Substitutions in an antibody Fv modelled against DsrB

The site on the Chimaeribacter protein DsrB poses a mixed chemical problem: its strands expose aromatic and aliphatic side chains, while acidic residues lie among and around them. A binder must cover the nonpolar surface without leaving carboxylates or backbone groups buried and unpaired. All structures and effects described here were computed, and none was confirmed by experiment.

Target sequence: MQVNDLVTVKTDGGPRREGVILAVEQFNEGVMYLVQLEDYPTGIWFFNEVDSLDGTFVEPRTPPSSS

Starting Fv: VH: QVQLVQSGAEVKKPGSSVKVSCKASGGTLRRYVVGWVRQAPGQGLEWVGSVFPVFGTTNYARKFQGRVTITADKSSNIAYMELTSLRFEDTAVYYCARQSGGAVDSNGNIVLFHFRVWGQGTTVTVSS VL: QSALTQPPSASGSPGQSVTISCTGTYNDVGRLNFVSWYQQHAGKVPKLMIFEVSYRPSGVPDRFSGSKSGNTASLTVSGLQAEDEADYYCSSYDSSLSRLVFGGGTKLTVL

This is the structural model for those sequences.
């Protein structure tokens, strides 16, 4: 996943939140994404930890049919 | 599922310090905001402060500025809250909690959402 | 910096609906959608019931709902049951001070 990709972000049992990647930071333990959200347009950092038992927070949004 | 287990009850004299630990199992603390919330007997919930371990960023309630230090040991999956210069009114149950999803904004400031996972609480009694 | 304002108590009979208010300011309740509600039974740890104003975590019954209008958030418990008797706390992020604020709590009694 890279800057400007459309994504969804995991919540605590509610709908996943839609967002756009603004920045990416690599770590040994995984990848952090700065994700623009509707009510937080400057972005919030989320972390996709490698082999996390908590699952993946940031996922690619399933696009519509190929254009 | 992640569980938070806190250190045992403490009885302290006024003017001393206490350090409460919070260890995660079945998940991690390192990549989440960890918050500390206390509850005095018969009183409501009161936020003490929070830490985001990856950046080492902390945020403390004004009331506790200068007396509280919140840290995280990234390698052992443990967070700590140390409160100094204890007073009788610091008698409370101290909870650690892990924020779910999100952590900091683009400037590195902690964004405080909600706490899904709570520790069992640690009773701190300040008594002479 | 003050606590969010909640009524100290609320009550209802089984099967009824009860609404608990949580009033703050533009900077803590009004501006963003980070209001949460916690339920606490006597002697127990708090449990998250509502996050981001109106969403329920997995395992929370749909008779718990949240809303916000202006600087006041509301928790509604419909179909009131005996086990809903507990203390309820709201919380929100104060974006101007970058701090978390709790309400004073509401003791809900089921009659």
């Amino acid at each position: 996943m890279q800057v400007n990709d459309l994504v969804t972000v995991k919540t605590d049992g509610g709908p996943r939140r839609e967002g756009v990647i603004l920045a990416v930071e690599q770590f040994n333990e995984g990848v952090m994404y700065l994700v623009q959200l509707e009510d937080y347009p400057t972005g919030i950092w989320f972390f996709n930890e490698v082999d996390s038992l908590d699952g993946t927070f940031v996922e690619p949004r399933t696009p519509p049919s190929s254009s | 599922q992640v569980q938070l287990v806190q250190s045992g009850a403490e009885v302290k004299k006024p003017g001393s310090s206490v350090k409460v630990s919070c260890k995660a199992s079945g998940g991690t603390l390192r990549r989440y905001v960890v918050g500390w919330v206390r509850q005095a007997p018969g009183q409501g919930l009161e936020w003490v402060g929070s830490v985001f371990p990856v950046f080492g960023t902390t945020n403390y309630a004004r009331k506790f500025q200068g007396r509280v230090t919140i840290t995280a040991d990234k390698s052992s999956n443990i967070a700590y809250m140390e409160l100094t210069s204890l007073r009788f009114e610091d008698t409370a149950v101290y909870y650690c909690a892990r924020q779910s999803g999100g952590a900091v904004d683009s400037n590195g400031n902690i964004v405080l959402f909600h706490f899904r996972v709570w520790g069992q609480g640690t009773t701190v009694t300040v008594s002479s | 910096q003050s606590a969010l304002t909640q009524p100290p108590s609320a009550s209802g009979s089984p099967g009824q609906s009860v609404t608990i208010s949580c009033t703050g300011t533009y900077n803590d309740v009004g501006r963003l959608n980070f209001v949460s509600w916690y339920q606490q039974h006597a002697g127990k740890v708090p449990k998250l019931m509502i996050f981001e104003v109106s969403y329920r975590p997995s395992g929370v019954p749909d008779r718990f709902s949240g809303s916000k209008s202006g600087n006041t958030a509301s928790l509604t418990v419909s179909g009131l049951q005996a086990e809903d008797e507990a203390d309820y706390y709201c919380s929100s992020y104060d974006s101007s001070l970058s701090r978390l604020v709790f309400g004073g709590g509401t003791k809900l009694t089921v009659l």

Residues are numbered sequentially along each chain, not by an antibody convention. Each design was compared with the parent sequence, meaning the best one at that point.

Heavy-chain R116K with light-chain S58E had no expected effect on affinity. K116 lay against target D12 as the arginine had, preserving a positive charge beside the carboxylate. E58 lost the serine's slight contact with target G13 and found no steady partner. The parent sequence was kept.

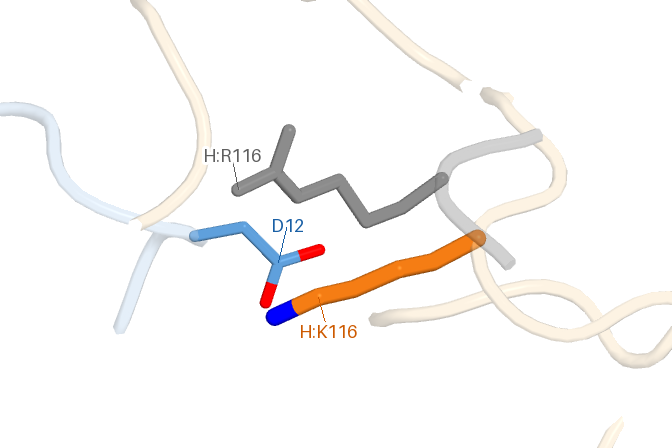
Heavy-chain R116K beside target D12, with the old side chain in gray, the new one in orange and target residues in blue. Each close-up shows one of several predicted models, with close polar atoms joined by dashes; only those that persist from model to model count as bonds in the text.

Light-chain F34Y and V53A tied with the parent sequence in predicted binding and were not adopted. Either ring at position 34, in CDR-L1, rested on target Y40, so the added hydroxyl apparently contributed little. Neither residue at position 53 made steady contact.

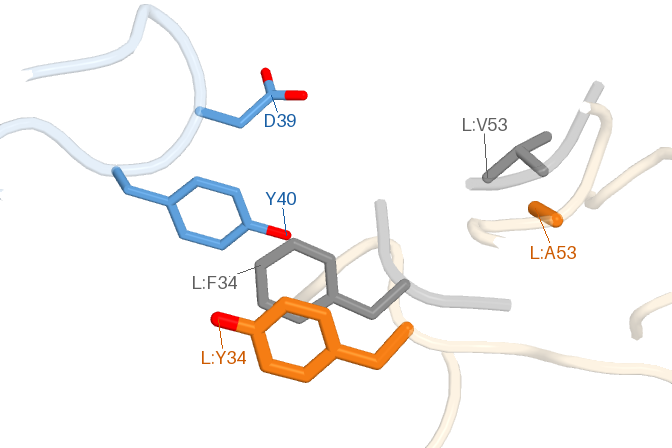
Light-chain F34Y and V53A, with target D39 and Y40.

Heavy-chain D105W and light-chain L32F, placed in the parent sequence, shifted predicted binding unfavorably and were discarded. Both original residues had lain against target Y40. Two larger rings may have crowded that spot, but the variant could not be positioned reliably, leaving the cause uncertain.

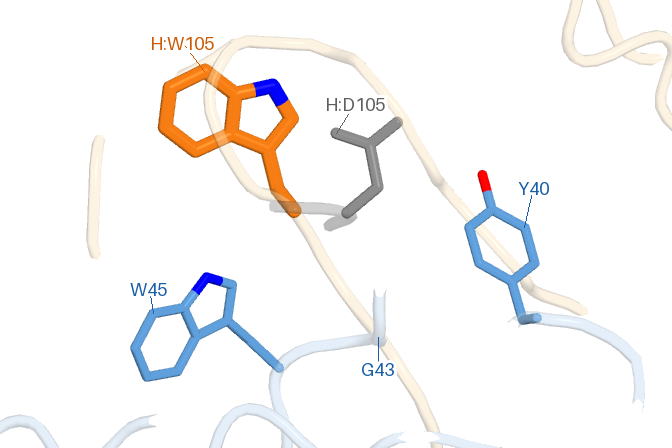
Heavy-chain D105W laid onto the earlier design's pose, with target Y40, G43 and W45.

With heavy-chain R30S and R31S, binding was predicted to become neither stronger nor weaker. In CDR-H1, R30 had only grazed the target, whereas R31 had contacted target E29 and F47 and formed a salt bridge with E49. Both serines, along with heavy-chain T28, now hydrogen-bonded to E49, plausibly compensating for the lost ion pair. The parent sequence stayed.

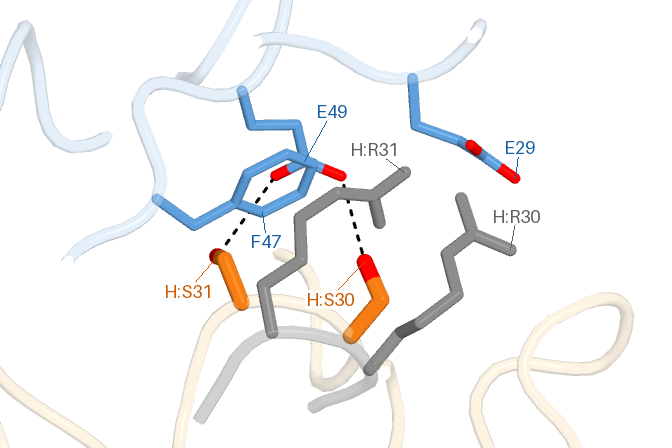
Heavy-chain R30S and R31S, with target E29, F47 and E49.

Heavy-chain T28I and G101Q made predicted binding stronger. The CDR-H3 glycine had scarcely reached target F46 and F57; glutamine packed against F47 and F57 and hydrogen-bonded to the F47 backbone. Its methylenes and amide seem suited to aromatic rings beside an available peptide group. I28, like the threonine, only brushed target E49, and neighboring contacts rearranged, so the credit could not be divided. This design became the parent sequence.

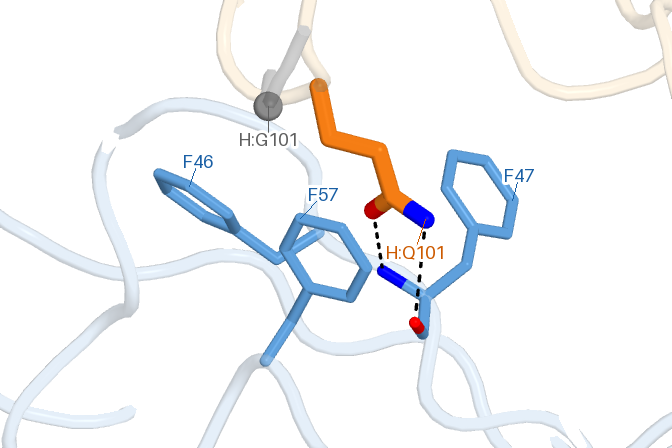
Heavy-chain G101Q, with target F46, F47 and F57.

The expected effect of heavy-chain R31N and S106A on affinity was beneficial, and both were carried forward. N31 gave up salt bridges with target E29 and E49 and settled against M32 and F47, while heavy-chain Y32 gained contacts with F47 and E49. A106 retained the serine's packing on target L34 and its backbone bonds to G43 and W45, and added contact with T42. Closer nonpolar fit may have outweighed the lost ion pairs, which included heavy-chain R98 with target D54.

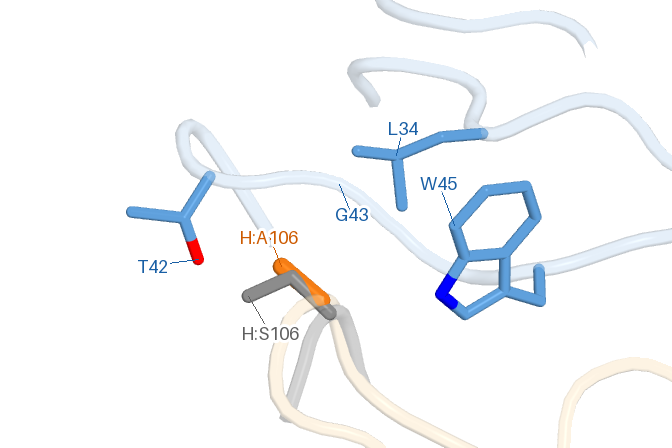
Heavy-chain S106A, with target L34, T42, G43 and W45.

Heavy-chain N31T and F52W left the parent sequence with a large advantage in predicted binding. T31 still touched target M32 and F47, and W52, in CDR-H2, added target W45 to the phenylalanine's contact with M32. However, heavy-chain Y32 lost its hydrogen bond to target E49, and heavy-chain Q1 left target L53. The branched threonine or the bulky indole may have displaced its neighbors.

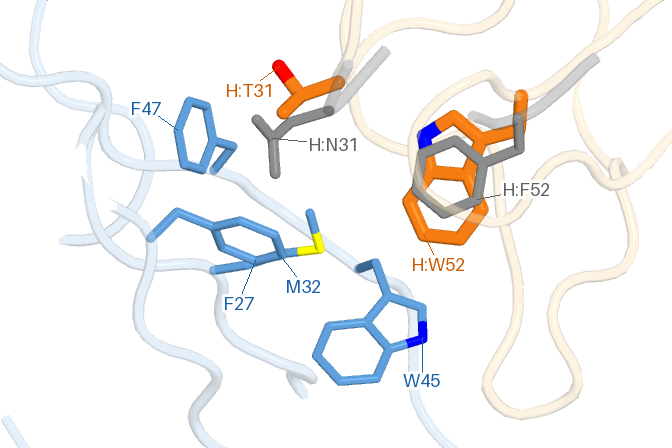
Heavy-chain N31T and F52W, with target F27, M32, W45 and F47.

Heavy-chain Y32H and light-chain R56G left modelled binding where it was and were not retained. Histidine kept neither the tyrosine's packing on target F47 nor its bond to E49, and position 56 remained marginal. A new hydrogen bond from heavy-chain R116 to the target D12 backbone may have offset the loss.

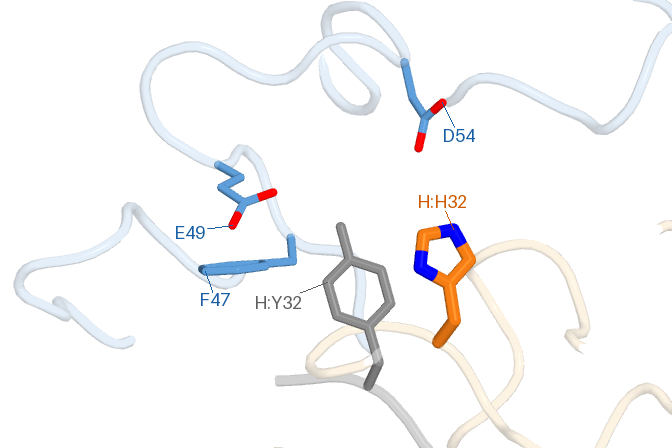
Heavy-chain Y32H, with target F47, E49 and D54.

The predicted effect of heavy-chain Y32W and light-chain S58H was that binding weakened, so the parent sequence stood. W32 traded target F47 and E49 for D54 and F57, hydrogen-bonding to D54, while heavy-chain N31 lost target M32. H58 grazed target G13 instead of D12. Since histidine at heavy-chain position 32 had been tolerated, tryptophan's bulk was a likelier problem than the missing tyrosine contacts, although H58 could have contributed.

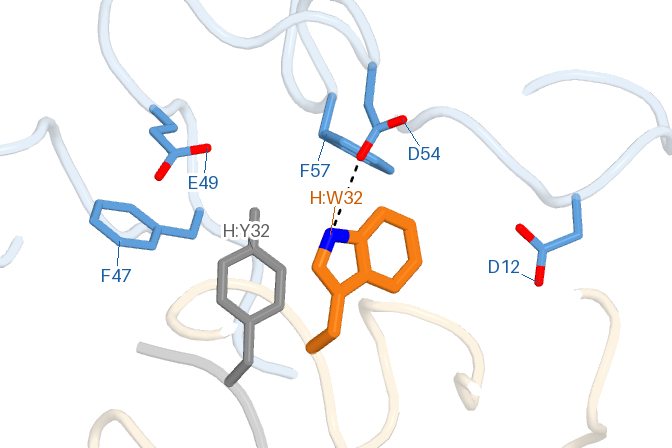
Heavy-chain Y32W, with target D12, F47, E49, D54 and F57.

Heavy-chain A103S and F113L strengthened predicted binding and entered the parent sequence. Neither original residue was in steady contact by this stage, and afterwards only S103 brushed target I44. Heavy-chain R98 regained its salt bridge with target D54. The direct contacts did not explain the gain, which may reflect a change in CDR-H3 shape.

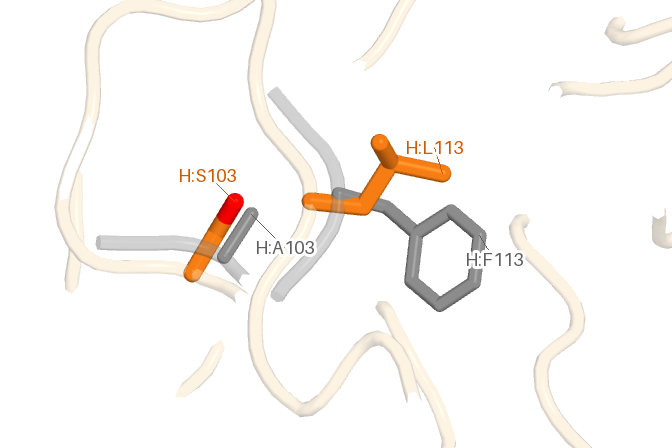
Heavy-chain A103S and F113L, with no target residue close enough to be drawn.

The expected effect of heavy-chain R30I and Q101I was strongly detrimental, and both were rejected. R30 had paired with target E29, while Q101 had packed against F46, F47 and F57 and bonded to the F47 backbone. Isoleucine side chains can supply neither polar interaction. With serine previously tolerated at position 30, suspicion fell mainly on Q101I, but the variant yielded no trustworthy arrangement to inspect.

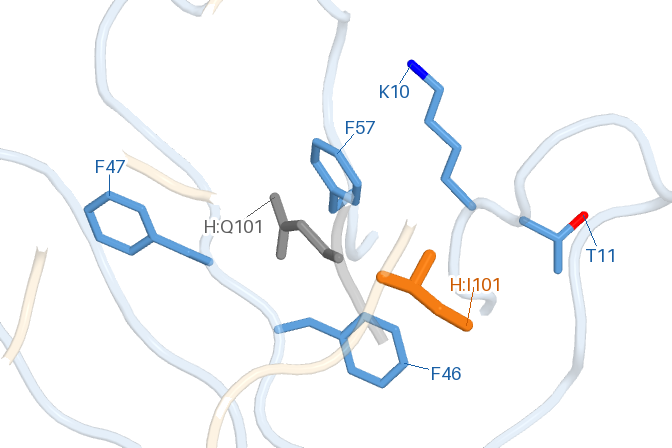
Heavy-chain Q101I, with target K10, T11, F46, F47 and F57.

Heavy-chain F52A and D105G drew level with the parent sequence in predicted binding and were set aside. A52 lost a faint contact with target M32, which heavy-chain F55 took up. G105 preserved the aspartate's hydrogen bond to target W45, understandably, because that bond used the binder's backbone.

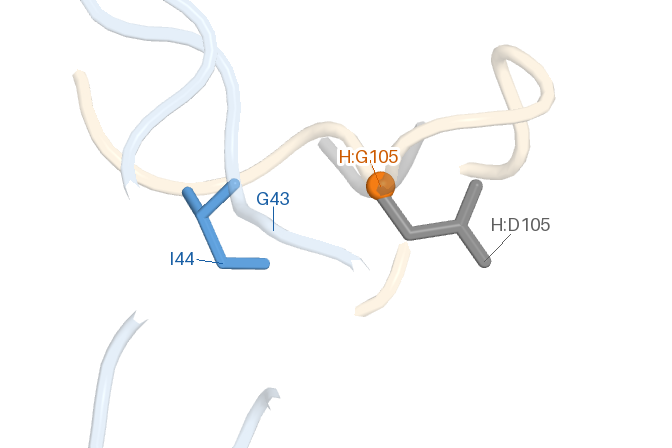
Heavy-chain D105G, with target G43 and I44.

Heavy-chain V104N and light-chain R56L shifted predicted binding unfavorably and were dropped. N104 kept the backbone pairing with target W45, but heavy-chain A106 lost its pairing with G43, while gaining a bond to W45. L56 grazed target D12 and G13 as arginine had. Valine's preference for extended backbone may have helped hold CDR-H3 along the target strand.

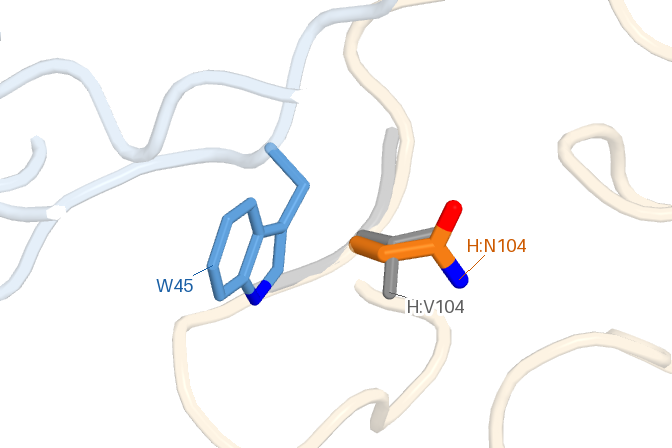
Heavy-chain V104N, with target W45.

With heavy-chain R30Y and light-chain S58D, binding was predicted to become stronger, and both were adopted. Y30 exchanged the salt bridge with target E29 for a slight contact with F27. D58, in CDR-L2, kept the serine's backbone pairing with target D12. These contacts offered no clear explanation, and charge alone was unconvincing because the earlier design with glutamate at position 58 had tied.

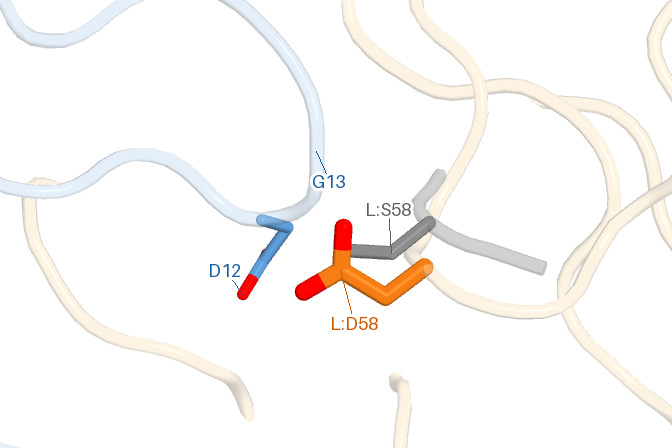
Light-chain S58D, with target D12 and G13.

Heavy-chain R98L and V104Y made predicted binding much weaker and were not kept. R98 had formed salt bridges with target E49 and D54; leucine reached neither, presumably leaving both charges poorly compensated. Y104 retained the backbone pairing with target W45, but heavy-chain A106 lost contact with T42, so either substitution could have been costly.

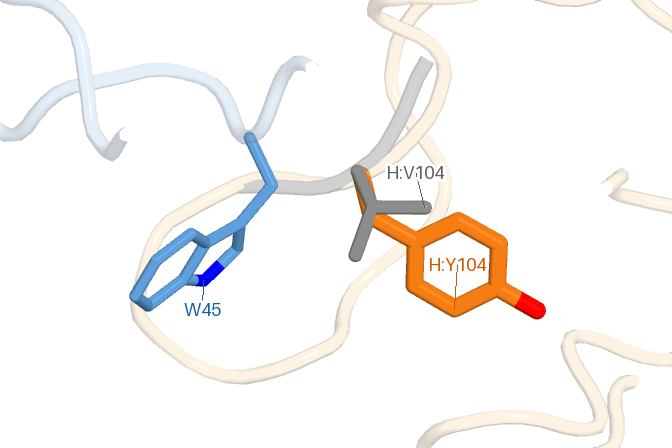
Heavy-chain V104Y, with target W45.

The expected effect of heavy-chain G27L and F52D was strongly detrimental, and the parent sequence was retained. L27, like glycine, only skimmed target E49, but heavy-chain I28 and Y32 lost target F47, and N31 lost M32, though Y30 gained F47. D52 abandoned the phenylalanine's contact with M32. Because alanine had been tolerated there, a charge near nonpolar surface, or a CDR-H1 distorted by losing glycine, was a likelier cause than the missing ring.

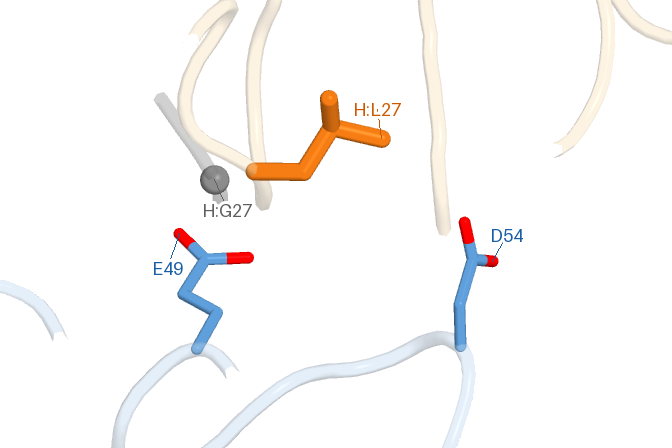
Heavy-chain G27L, with target E49 and D54.

The best design overall carried heavy-chain T28I, R30Y, R31N, G101Q, A103S, S106A and F113L, plus light-chain S58D. It was predicted to bind far better than the starting Fv, with a confidently modelled interface.

Final Fv: VH: QVQLVQSGAEVKKPGSSVKVSCKASGGILYNYVVGWVRQAPGQGLEWVGSVFPVFGTTNYARKFQGRVTITADKSSNIAYMELTSLRFEDTAVYYCARQSQGSVDANGNIVLLHFRVWGQGTTVTVSS VL: QSALTQPPSASGSPGQSVTISCTGTYNDVGRLNFVSWYQQHAGKVPKLMIFEVSYRPDGVPDRFSGSKSGNTASLTVSGLQAEDEADYYCSSYDSSLSRLVFGGGTKLTVL

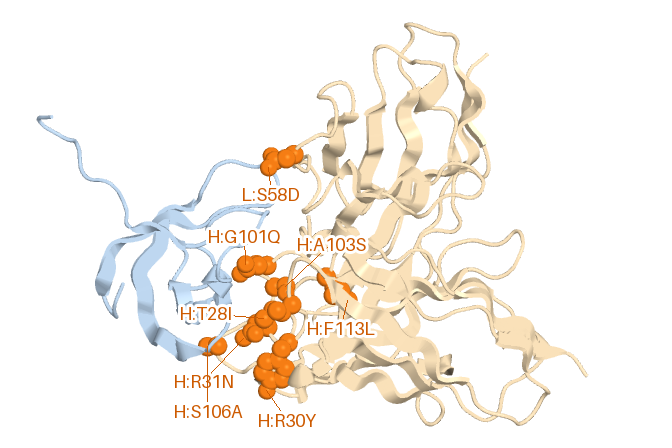
The whole final complex, with the target in pale blue, the binder in pale orange and side chains that differ from the start as orange spheres.

The predictions favored covering target F46, F47 and F57 with a side chain that can also bond to backbone, as heavy-chain Q101 did, supported around F47 by heavy-chain I28, N31 and Y32. They favored backbone pairing of CDR-H3 with target G43 and W45, with valine at heavy-chain 104 and a small residue at 106 against target L34 and T42. Target F27 and M32 were covered by nonpolar CDR-H2 residues. Among the target's acids, E49 and D54 were met by heavy-chain R98, and D12 by heavy-chain S100, H114 and R116 and the light-chain 58 backbone, whereas a salt bridge to E29 appeared dispensable. Because substitutions were made in pairs, the cautions remain inferences: the predictions disfavored tryptophan at heavy-chain 32, 52 or 105, aspartate at 52, and replacement of G27, R98, Q101 or V104.